The binder covers a largely hydrophobic surface of an HD/PDEase domain-containing protein from Cyclobacteriaceae, where aromatic and aliphatic side chains lie beside loops bearing asparagine and lysine. All structures and outcomes described here come from computational prediction, and none has been measured.

Target sequence: MIDFEKIKQQIHHDILDQLPEYLTYHNPAHTEYVIEKSLFLAEVENVNKKDKELLRLAALFHDTGFIENPKNHEEIGCGIATDYLGDIISKEDLKKIHGMIMATKIPQSPTNQLERIIADADLEYLGTDDFERQGSALFEELKHFNPNFSEQAWNELQLTFLEKHHYHTEYCKKHRTPKKQENLQSVKKTLGLV

Starting minibinder, 73 residues: SLTPDERYYIRYREAQALFAAGQEQAAIDALTRLPDDIFPAGNGSLAVVLDVFYQRDDFRQKHARDLARRGEN

This is the structural model for those sequences.
């Protein structure tokens, strides 16, 4: 039996609470949000108890790779999950967790129900009232990596990303797409396109 | 001619080749120059831009460790 709360406390202590402060988007609060939203979508989709356990583990580990390197952090996160879980869960279940972690890499290409759930949980904010706050947090984070990165360039990238992004779960398609379209119009207005 | 994403990709792969060949500062410099070409064109994708920003950071960290190991004075 997996003690999720013990593992979560350990991962926060060892990794998530040690992340640099300039990660204003990829931070412990984001990880907790993705856990919460993944479980919400899993409940809506009647995911069984075992797969819910795998899903929240995948969400817990999905950004842990930032402790080592933002480049390929998803692959690194799979390795970290193996280090912490490899002696606790089966290889088949660990492979499912790896698939879910990799499904958070943009552009997202989920291939099954659990992967679609975590992918939408990770980008749920695009279709919420929190869009501008979370977008600003990511923009500030990216300015650490490139101080010349302008607000104009950021808004152009957001526009393109919003236009190409589509939610994967039926719940998010129905309930998040309308607000995402409003947020898209807001970005267009900021760019002077409407 | 090449799309902005194709130009981005070519420049990105050139920087990776420079780093692999041991020209680490040149690789970092090449990635630093990319925003000037891409953002006026307005067609870069977020996934590509993130990958470039993260790659530049990775190269900077590796270069600093390599200099420390070599005792550069």
């Amino acid at each position: 039996m997996i003690d999720f709360e013990k593992i979560k406390q350990q991962i926060h202590h060892d990794i998530l609470d040690q992340l640099p402060e300039y990660l204003t988007y990829h931070n412990p609060a984001h990880t907790e949000y993705v856990i919460e939203k993944s479980l919400f979508l899993a409940e809506v989709e009647n995911v069984n108890k075992k797969d819910k356990e795998l899903l929240r583990l995948a969400a817990l580990f999905h950004d842990t790779g930032f402790i080592e390197n933002p480049k390929n952090h998803e692959e690194i996160g799979c390795g970290i999950a193996t280090d912490y879980l490899g002696d606790i869960i089966s290889k088949e279940d660990l492979k499912k967790i790896h698939g879910m972690i990799m499904a958070t890499k943009i552009p997202q290409s989920p291939t099954n129900q659990l992967e679609r759930i975590i992918a939408d949980a990770d980008l749920e904010y695009l279709g919420t009232d929190d869009f501008e706050r979370q977008g600003s947090a990511l923009f500030e984070e990216l300015k650490h990596f490139n101080p010349n990165f302008s607000e104009q360039a950021w808004n152009e990238l957001q526009l393109t990303f919003l236009e190409k992004h589509h939610y994967h779960t039926e719940y998010c398609k129905k309930h998040r797409t309308p607000k995402k379209q409003e947020n898209l119009q807001s970005v267009k207005k900021t760019l002077g396109l409407v | 001619s090449l799309t902005p994403d194709e130009r981005y990709y070519i420049r990105y792969r050139e920087a990776q080749a420079l780093f692999a060949a041991g020209q680490e500062q040149a690789a970092i410099d090449a990635l630093t120059r990319l925003p000037d070409d891409i953002f006026p064109a307005g067609n870069g994708s977020l996934a590509v831009v993130l990958d470039v920003f993260y790659q530049r950071d990775d190269f900077r960290q590796k270069h600093a460790r390599d200099l420390a190991r070599r005792g550069e004075n």

Helix 3 of the binder supplies most of the starting interface. Its L46, A47, V49, L50 and F53 cover a patch that includes target I106, L142, F145, F149, L157 and F161, while its D51, Y54, Q55 and D58 meet the target loop from N69 to K71. Each step makes one or two swaps in the reference, the best design up to that point, and is judged against it.

Step 1 combines P35L in helix 2 with L46K in helix 3, and predicted binding is reduced. Binder position 35 grazes target N146 either way. K46 leaves target I106 and F161 for E156 and L157, and the salt bridge from binder D51 to target K71 disappears. A charge may suit the hydrophobic site poorly, although the swaps are not separated. Neither is kept.

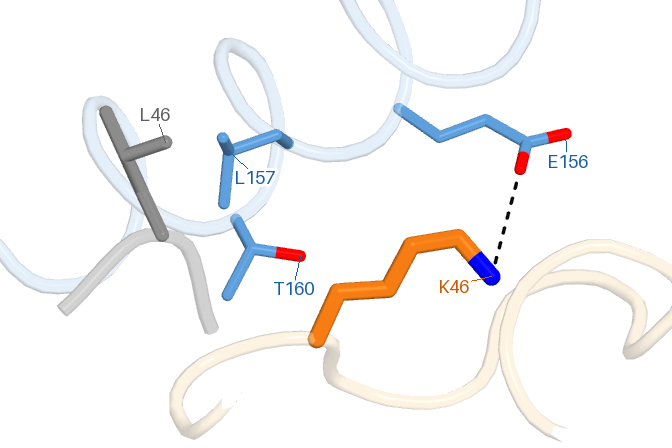
L46K near target E156, L157 and T160, with the old binder laid onto the new pose, the old side chain gray, the new one orange and target residues blue. The close-ups each come from a single predicted structure, whose polar contacts are dashed; the description keeps to bonds found in a majority of the models.

Step 2, D57H in helix 3, gives a better predicted binder. The aspartate rests against target F145, whereas the histidine reaches both F145 and P70. An imidazole ring plausibly fits these nonpolar rings better than a short, charged carboxylate does. The H57 design becomes the reference.

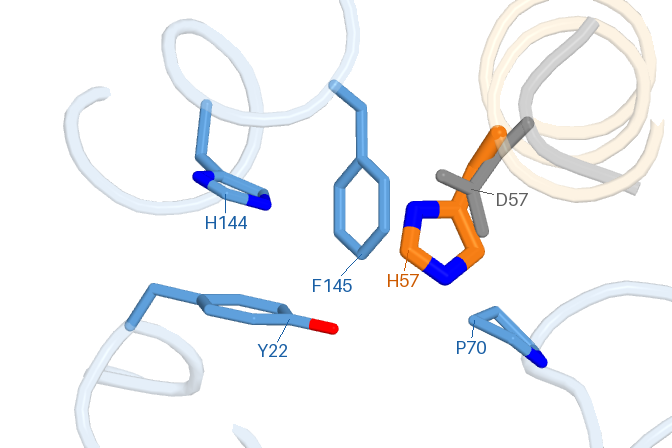
D57H beside target Y22, P70, H144 and F145.

Step 3 makes H57M, which is expected to reduce affinity. Methionine retains target F145 but loses P70, and a new contact between binder L46 and target L157 does not make up the difference. This suggests that reaching P70 matters more than hydrophobicity alone. H57 stays.

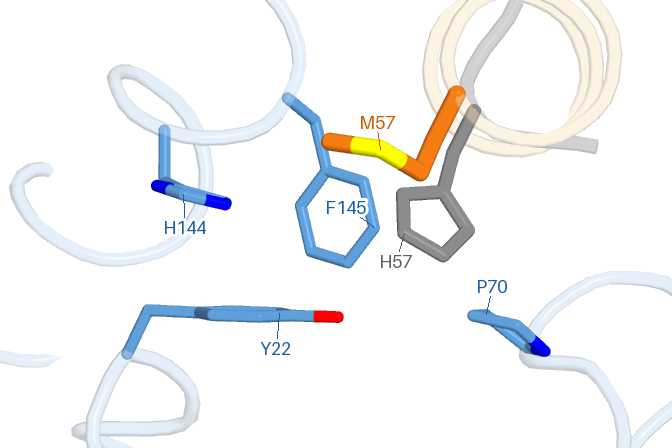
H57M beside target Y22, P70, H144 and F145.

Step 4 introduces Y12G in helix 1, and predicted binding is essentially unchanged. The tyrosine's hydrogen bond to target K71 is lost, and glycine forms no lasting contact in its place. That bond apparently contributes little, perhaps because helix 3 also engages K71. The reference retains Y12.

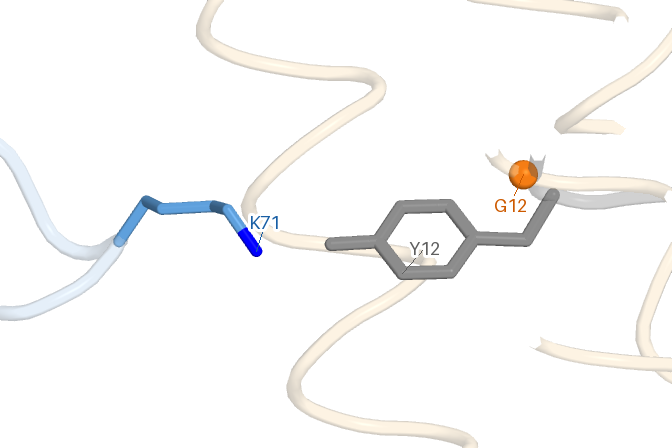
Y12G with target K71.

Step 5 pairs F39Y in helix 2 with D51G in helix 3, and the design is predicted to bind much more weakly. In the reference, F39 lies against target F149 and A153, and D51 forms a salt bridge with target K71. The variant cannot be placed reliably, so its contacts are unknown. An added hydroxyl at a nonpolar site, a missing charge or a helix loosened by glycine could each contribute. Both swaps are dropped.

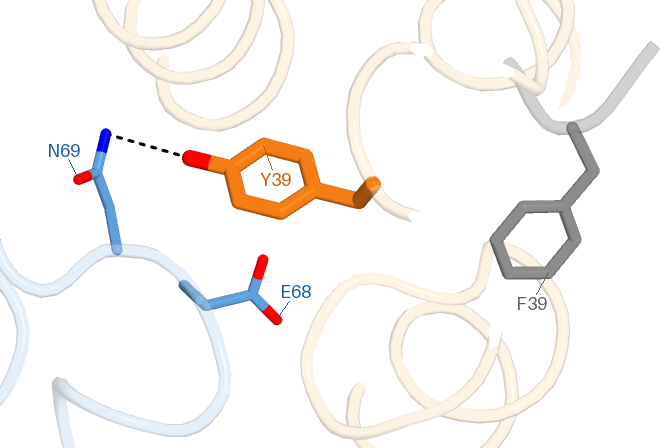
F39Y with target E68 and N69, the old binder laid onto the new pose.

Step 6, F53M in helix 3, yields a poorer predicted binder. Methionine meets the same target residues as phenylalanine, namely L142, F145, N146 and F149, but binder L50 loses contact with target I106. A flexible chain may fill this partly aromatic site less well than a flat ring. F53 is retained.

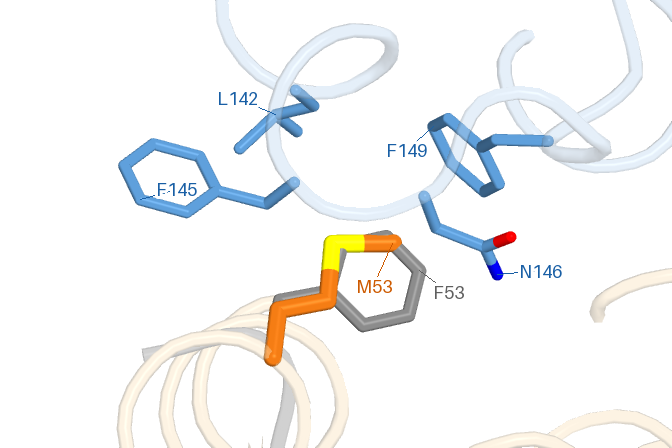
F53M among target L142, F145, N146 and F149.

Step 7 makes L46F and D58N, both in helix 3, and predicted binding is improved. Where L46 touches target I106 and F161, F46 contacts W154, L157 and F161. N58 preserves the hydrogen bond to target N69, and binder T32 gains a backbone hydrogen bond with target N146. The aromatic packing is a plausible source of the gain, but neither swap is tested alone here. Both enter the reference.

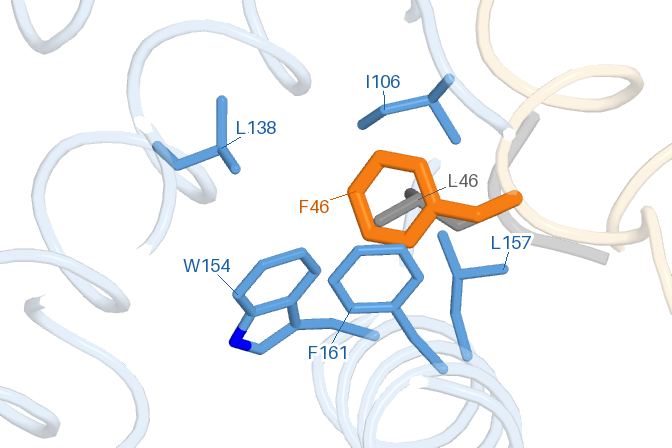
L46F among target I106, L138, W154, L157 and F161.

Step 8, F53Y, is expected to reduce affinity sharply. The phenylalanine sits among target L142, F145, N146 and F149, and with tyrosine the binder's position becomes uncertain. Since only a hydroxyl is added, the site probably lacks either room or a hydrogen-bonding partner at the tip of the ring. The swap is discarded.

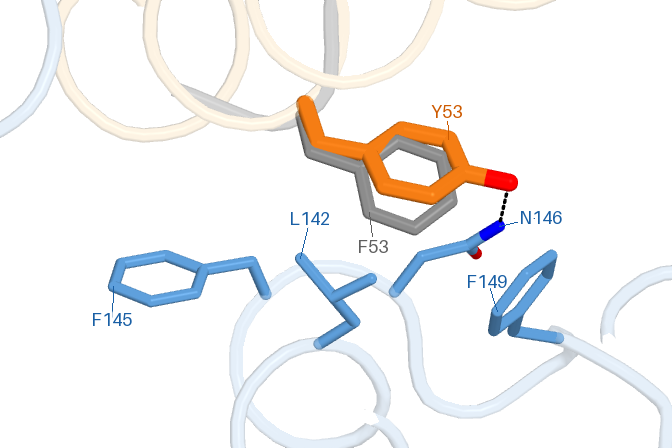
F53Y among target L142, F145, N146 and F149.

Step 9 changes neighbors in helix 3, R56T and H57M, and predicted binding is greatly reduced. R56 hydrogen-bonds to the backbone of target F145 and lies along N146, whereas the shorter threonine only brushes F145. M57 again loses target P70. Binder R60 takes up a bond to the F145 backbone, but binder D36 loses its hydrogen bond to target N148, and binder F46 parts from target W154. H57M is unfavorable alone in step 3, and removing the arginine may add to the cost. Neither is kept.

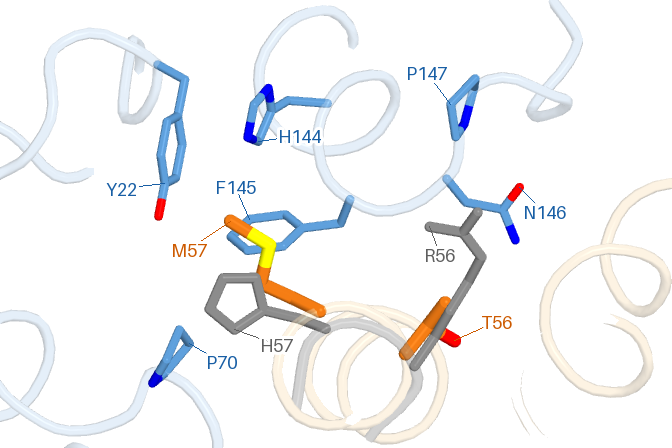
R56T and H57M with target Y22, P70, H144, F145, N146 and P147.

Step 10 combines F46M with F53N and gives a far poorer predicted binder. The swaps remove the ring facing target W154, L157 and F161 and the ring facing L142, F145 and F149. No dependable model of the complex results. A small polar amide seems ill suited to the site at position 53, though its share of the loss is unknown. The reference stands.

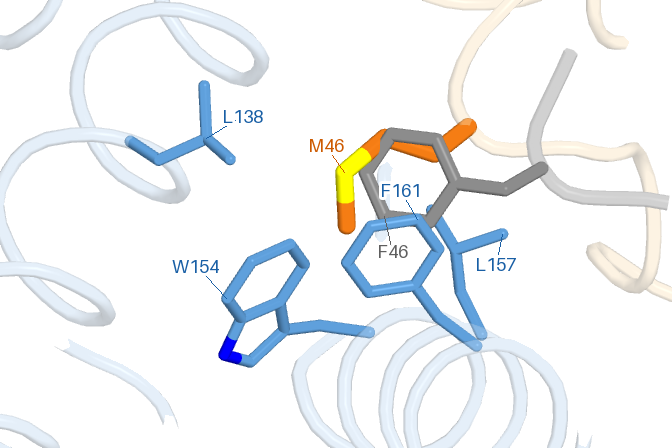
F46M near target L138, W154, L157 and F161.

Step 11 makes N43D, in the loop before helix 3, together with the reversion N58D, and the design is predicted to bind more tightly. N43 scarcely reaches target K164, while D43 settles against it and forms a salt bridge. Binder position 58 keeps its hydrogen bond to target N69. In helix 2, P35 gains contacts with target N146 and N148, and binder D36 with N148. The new charge pair is a reasonable explanation, although it is not isolated. Both swaps are carried forward.

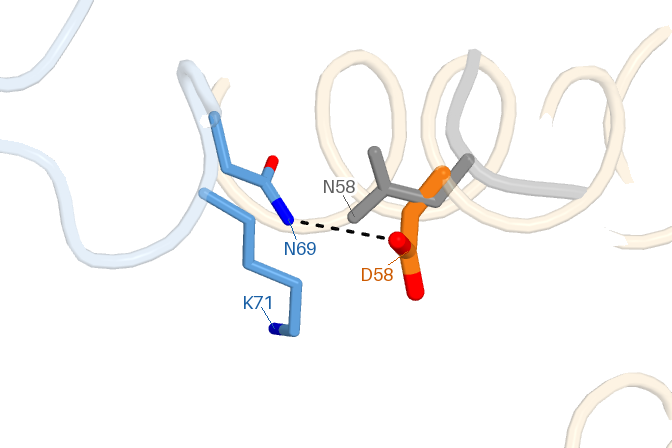
N58D beside target N69 and K71.

Step 12 introduces L50E and H63L in helix 3, and predicted binding falls steeply. L50 sits against target L142, whereas glutamate makes only glancing contact with L138 and L142. Position 63 has no persistent target contact in either form. Binder F46 gains target L138, but binder L31, T32 and P35 each lose a contact with target N146 or N148. A carboxylate facing leucines is the likelier cause. The pair is rejected.

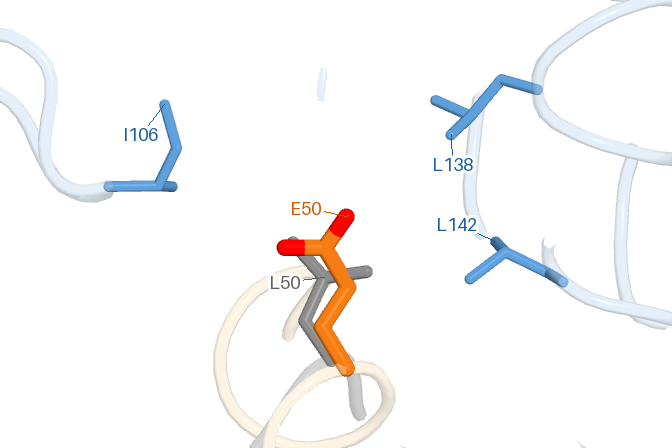
L50E near target I106, L138 and L142.

Step 13 joins T32A in helix 2 to the reversion H57D, and is expected to reduce affinity. A32 lacks the backbone hydrogen bonds that T32 makes with target N146 and N148, and binder L31 and P35 also lose contacts with that loop. D57 keeps target F145 but gives up P70. The result agrees with the advantage of histidine in step 2, though T32A may contribute. Neither swap is adopted.

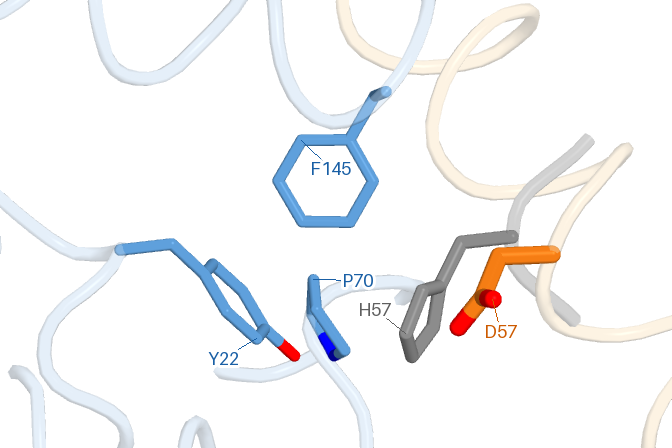
H57D beside target Y22, P70 and F145.

Step 14 is the single reversion F46L, and the design is predicted to bind much more weakly. In this reference F46 spans target I106, W154, L157 and F161, of which leucine retains only F161. Binder L31, T32 and P35 also lose contacts with target N146 or N148. In this setting the smaller side chain appears to underfill the site and alter the seating of helix 2. The reference is unchanged.

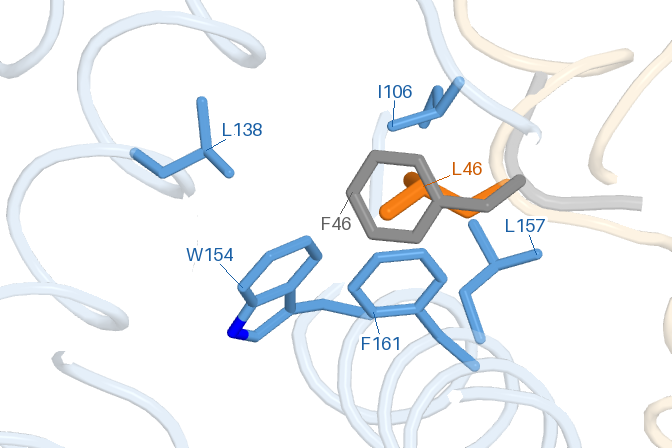
F46L among target I106, L138, W154, L157 and F161.

Step 15 makes F46W and D51Y, producing a much poorer predicted binder. Tryptophan enlarges the ring facing target I106, W154, L157 and F161, and tyrosine removes the charge that pairs with target K71. The modelled arrangement is too uncertain to distinguish crowding from loss of the aspartate. Both are discarded.

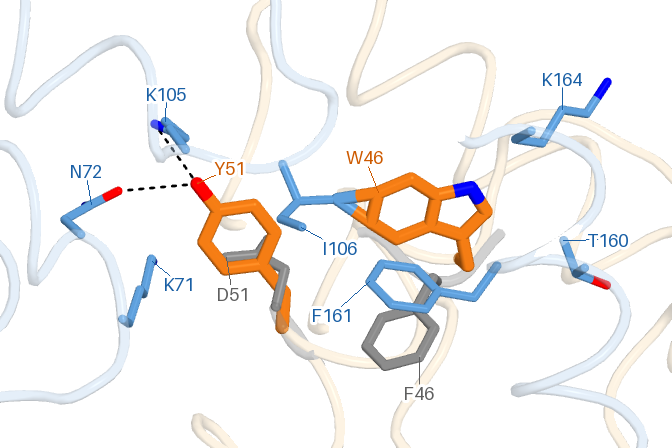
F46W and D51Y with target K71, N72, K105, I106, T160, F161 and K164.

Step 16 pairs A41M in helix 2 with S45P in the following loop, and predicted binding is strongly reduced. Position 41 skims target T160 before and after. S45 lightly touches target L157 and T160, while proline rests more fully on T160. Binder L31, T32 and P35 again lose contacts with target N146 or N148. The local contacts do not explain so large a loss, though proline may restrict the loop and shift the helices. Neither swap is retained.

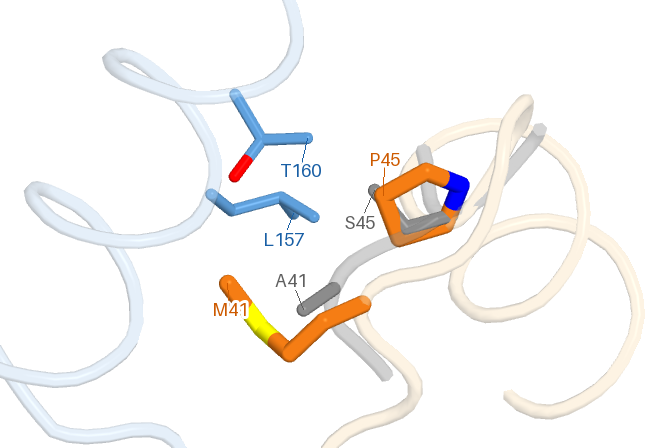
A41M and S45P near target L157 and T160.

Step 17 combines P35L with F46L, and is expected to enhance affinity. L46 gives up target W154 but here holds I106, L157 and F161. P35 contacts target N146 and N148, whereas L35 only grazes N146. The backbone hydrogen bonds of binder L31 and T32 to that loop disappear, and binder R56 gains a hydrogen bond to N146. Because F46L alone is strongly unfavorable in the same reference, its effect depends on position 35. Replacing the proline may let the binder settle in a way that suits L46. The pair becomes part of the reference.

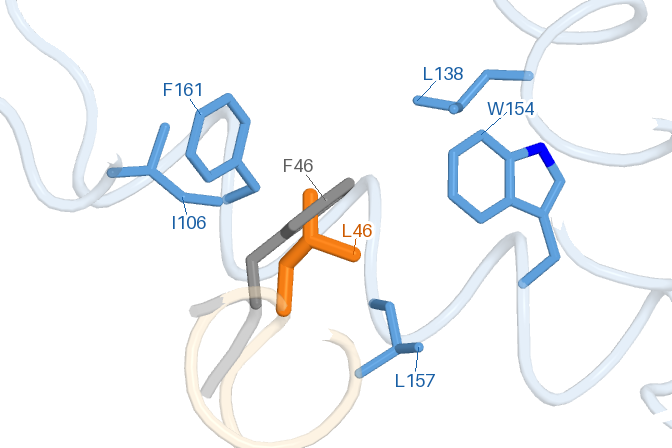
F46L with target I106, L138, W154, L157 and F161.

Step 18 introduces A47L and D51A in helix 3, and predicted binding is greatly reduced. In the reference, A47 lies against target I106, and D51 now makes only a marginal contact with target K105. The variant has no trustworthy placement. Leucine may be too bulky beside I106, or the aspartate may matter in a way its contacts do not show. Both swaps are dropped.

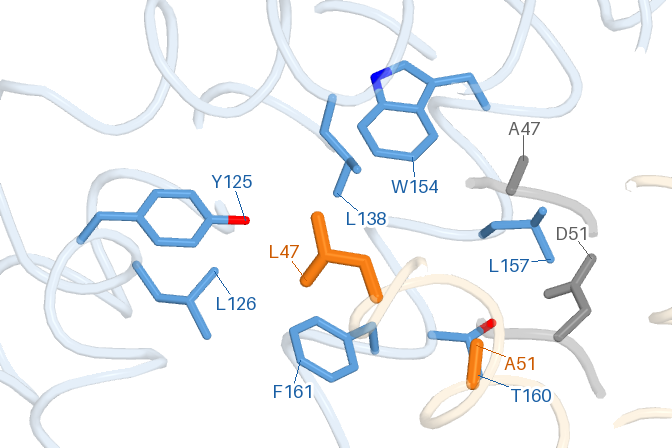
A47L and D51A with target Y125, L126, L138, W154, L157, T160 and F161, the old binder laid onto the new pose.

The best design overall is that of step 17. It differs from the start by P35L, N43D and D57H, is a far better predicted binder, and has a confidently modelled interface.

Final sequence: SLTPDERYYIRYREAQALFAAGQEQAAIDALTRLLDDIFPAGDGSLAVVLDVFYQRHDFRQKHARDLARRGEN

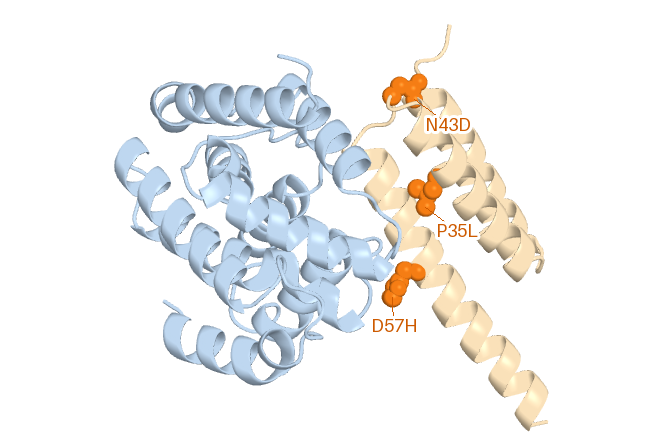
The whole final complex, with the target pale blue, the binder pale orange and the side chains that differ from the start as orange spheres.

Against this target, the predictions favor a helix with a nonpolar face, formed by binder L46, A47, V49, L50 and F53 and flanked by F39, covering target I106, L142, F145, F149, L157 and F161. Position 53 does best as phenylalanine, with methionine poorer and tyrosine far poorer. Position 46 suits a hydrophobic residue chosen together with position 35: phenylalanine is preferred alongside P35, but leucine at both positions does better still.

Around this core, the predictions favor histidine at binder position 57, where it reaches target P70 and F145. The best design also has R56 bonded to the target F145 backbone and N146, D58 bonded to target N69, and D43, which arrives with a salt bridge to target K164, although their separate contributions are unresolved. Binder Y54 and Q55 contact the target's K71 loop but are untested, while Y12 appears dispensable. On the less certain evidence of paired swaps, the changes to avoid are charge at 46 or 50, tryptophan at 46, bulk at 47, a small polar residue at 53, proline at 45, and removal of D51 or R56.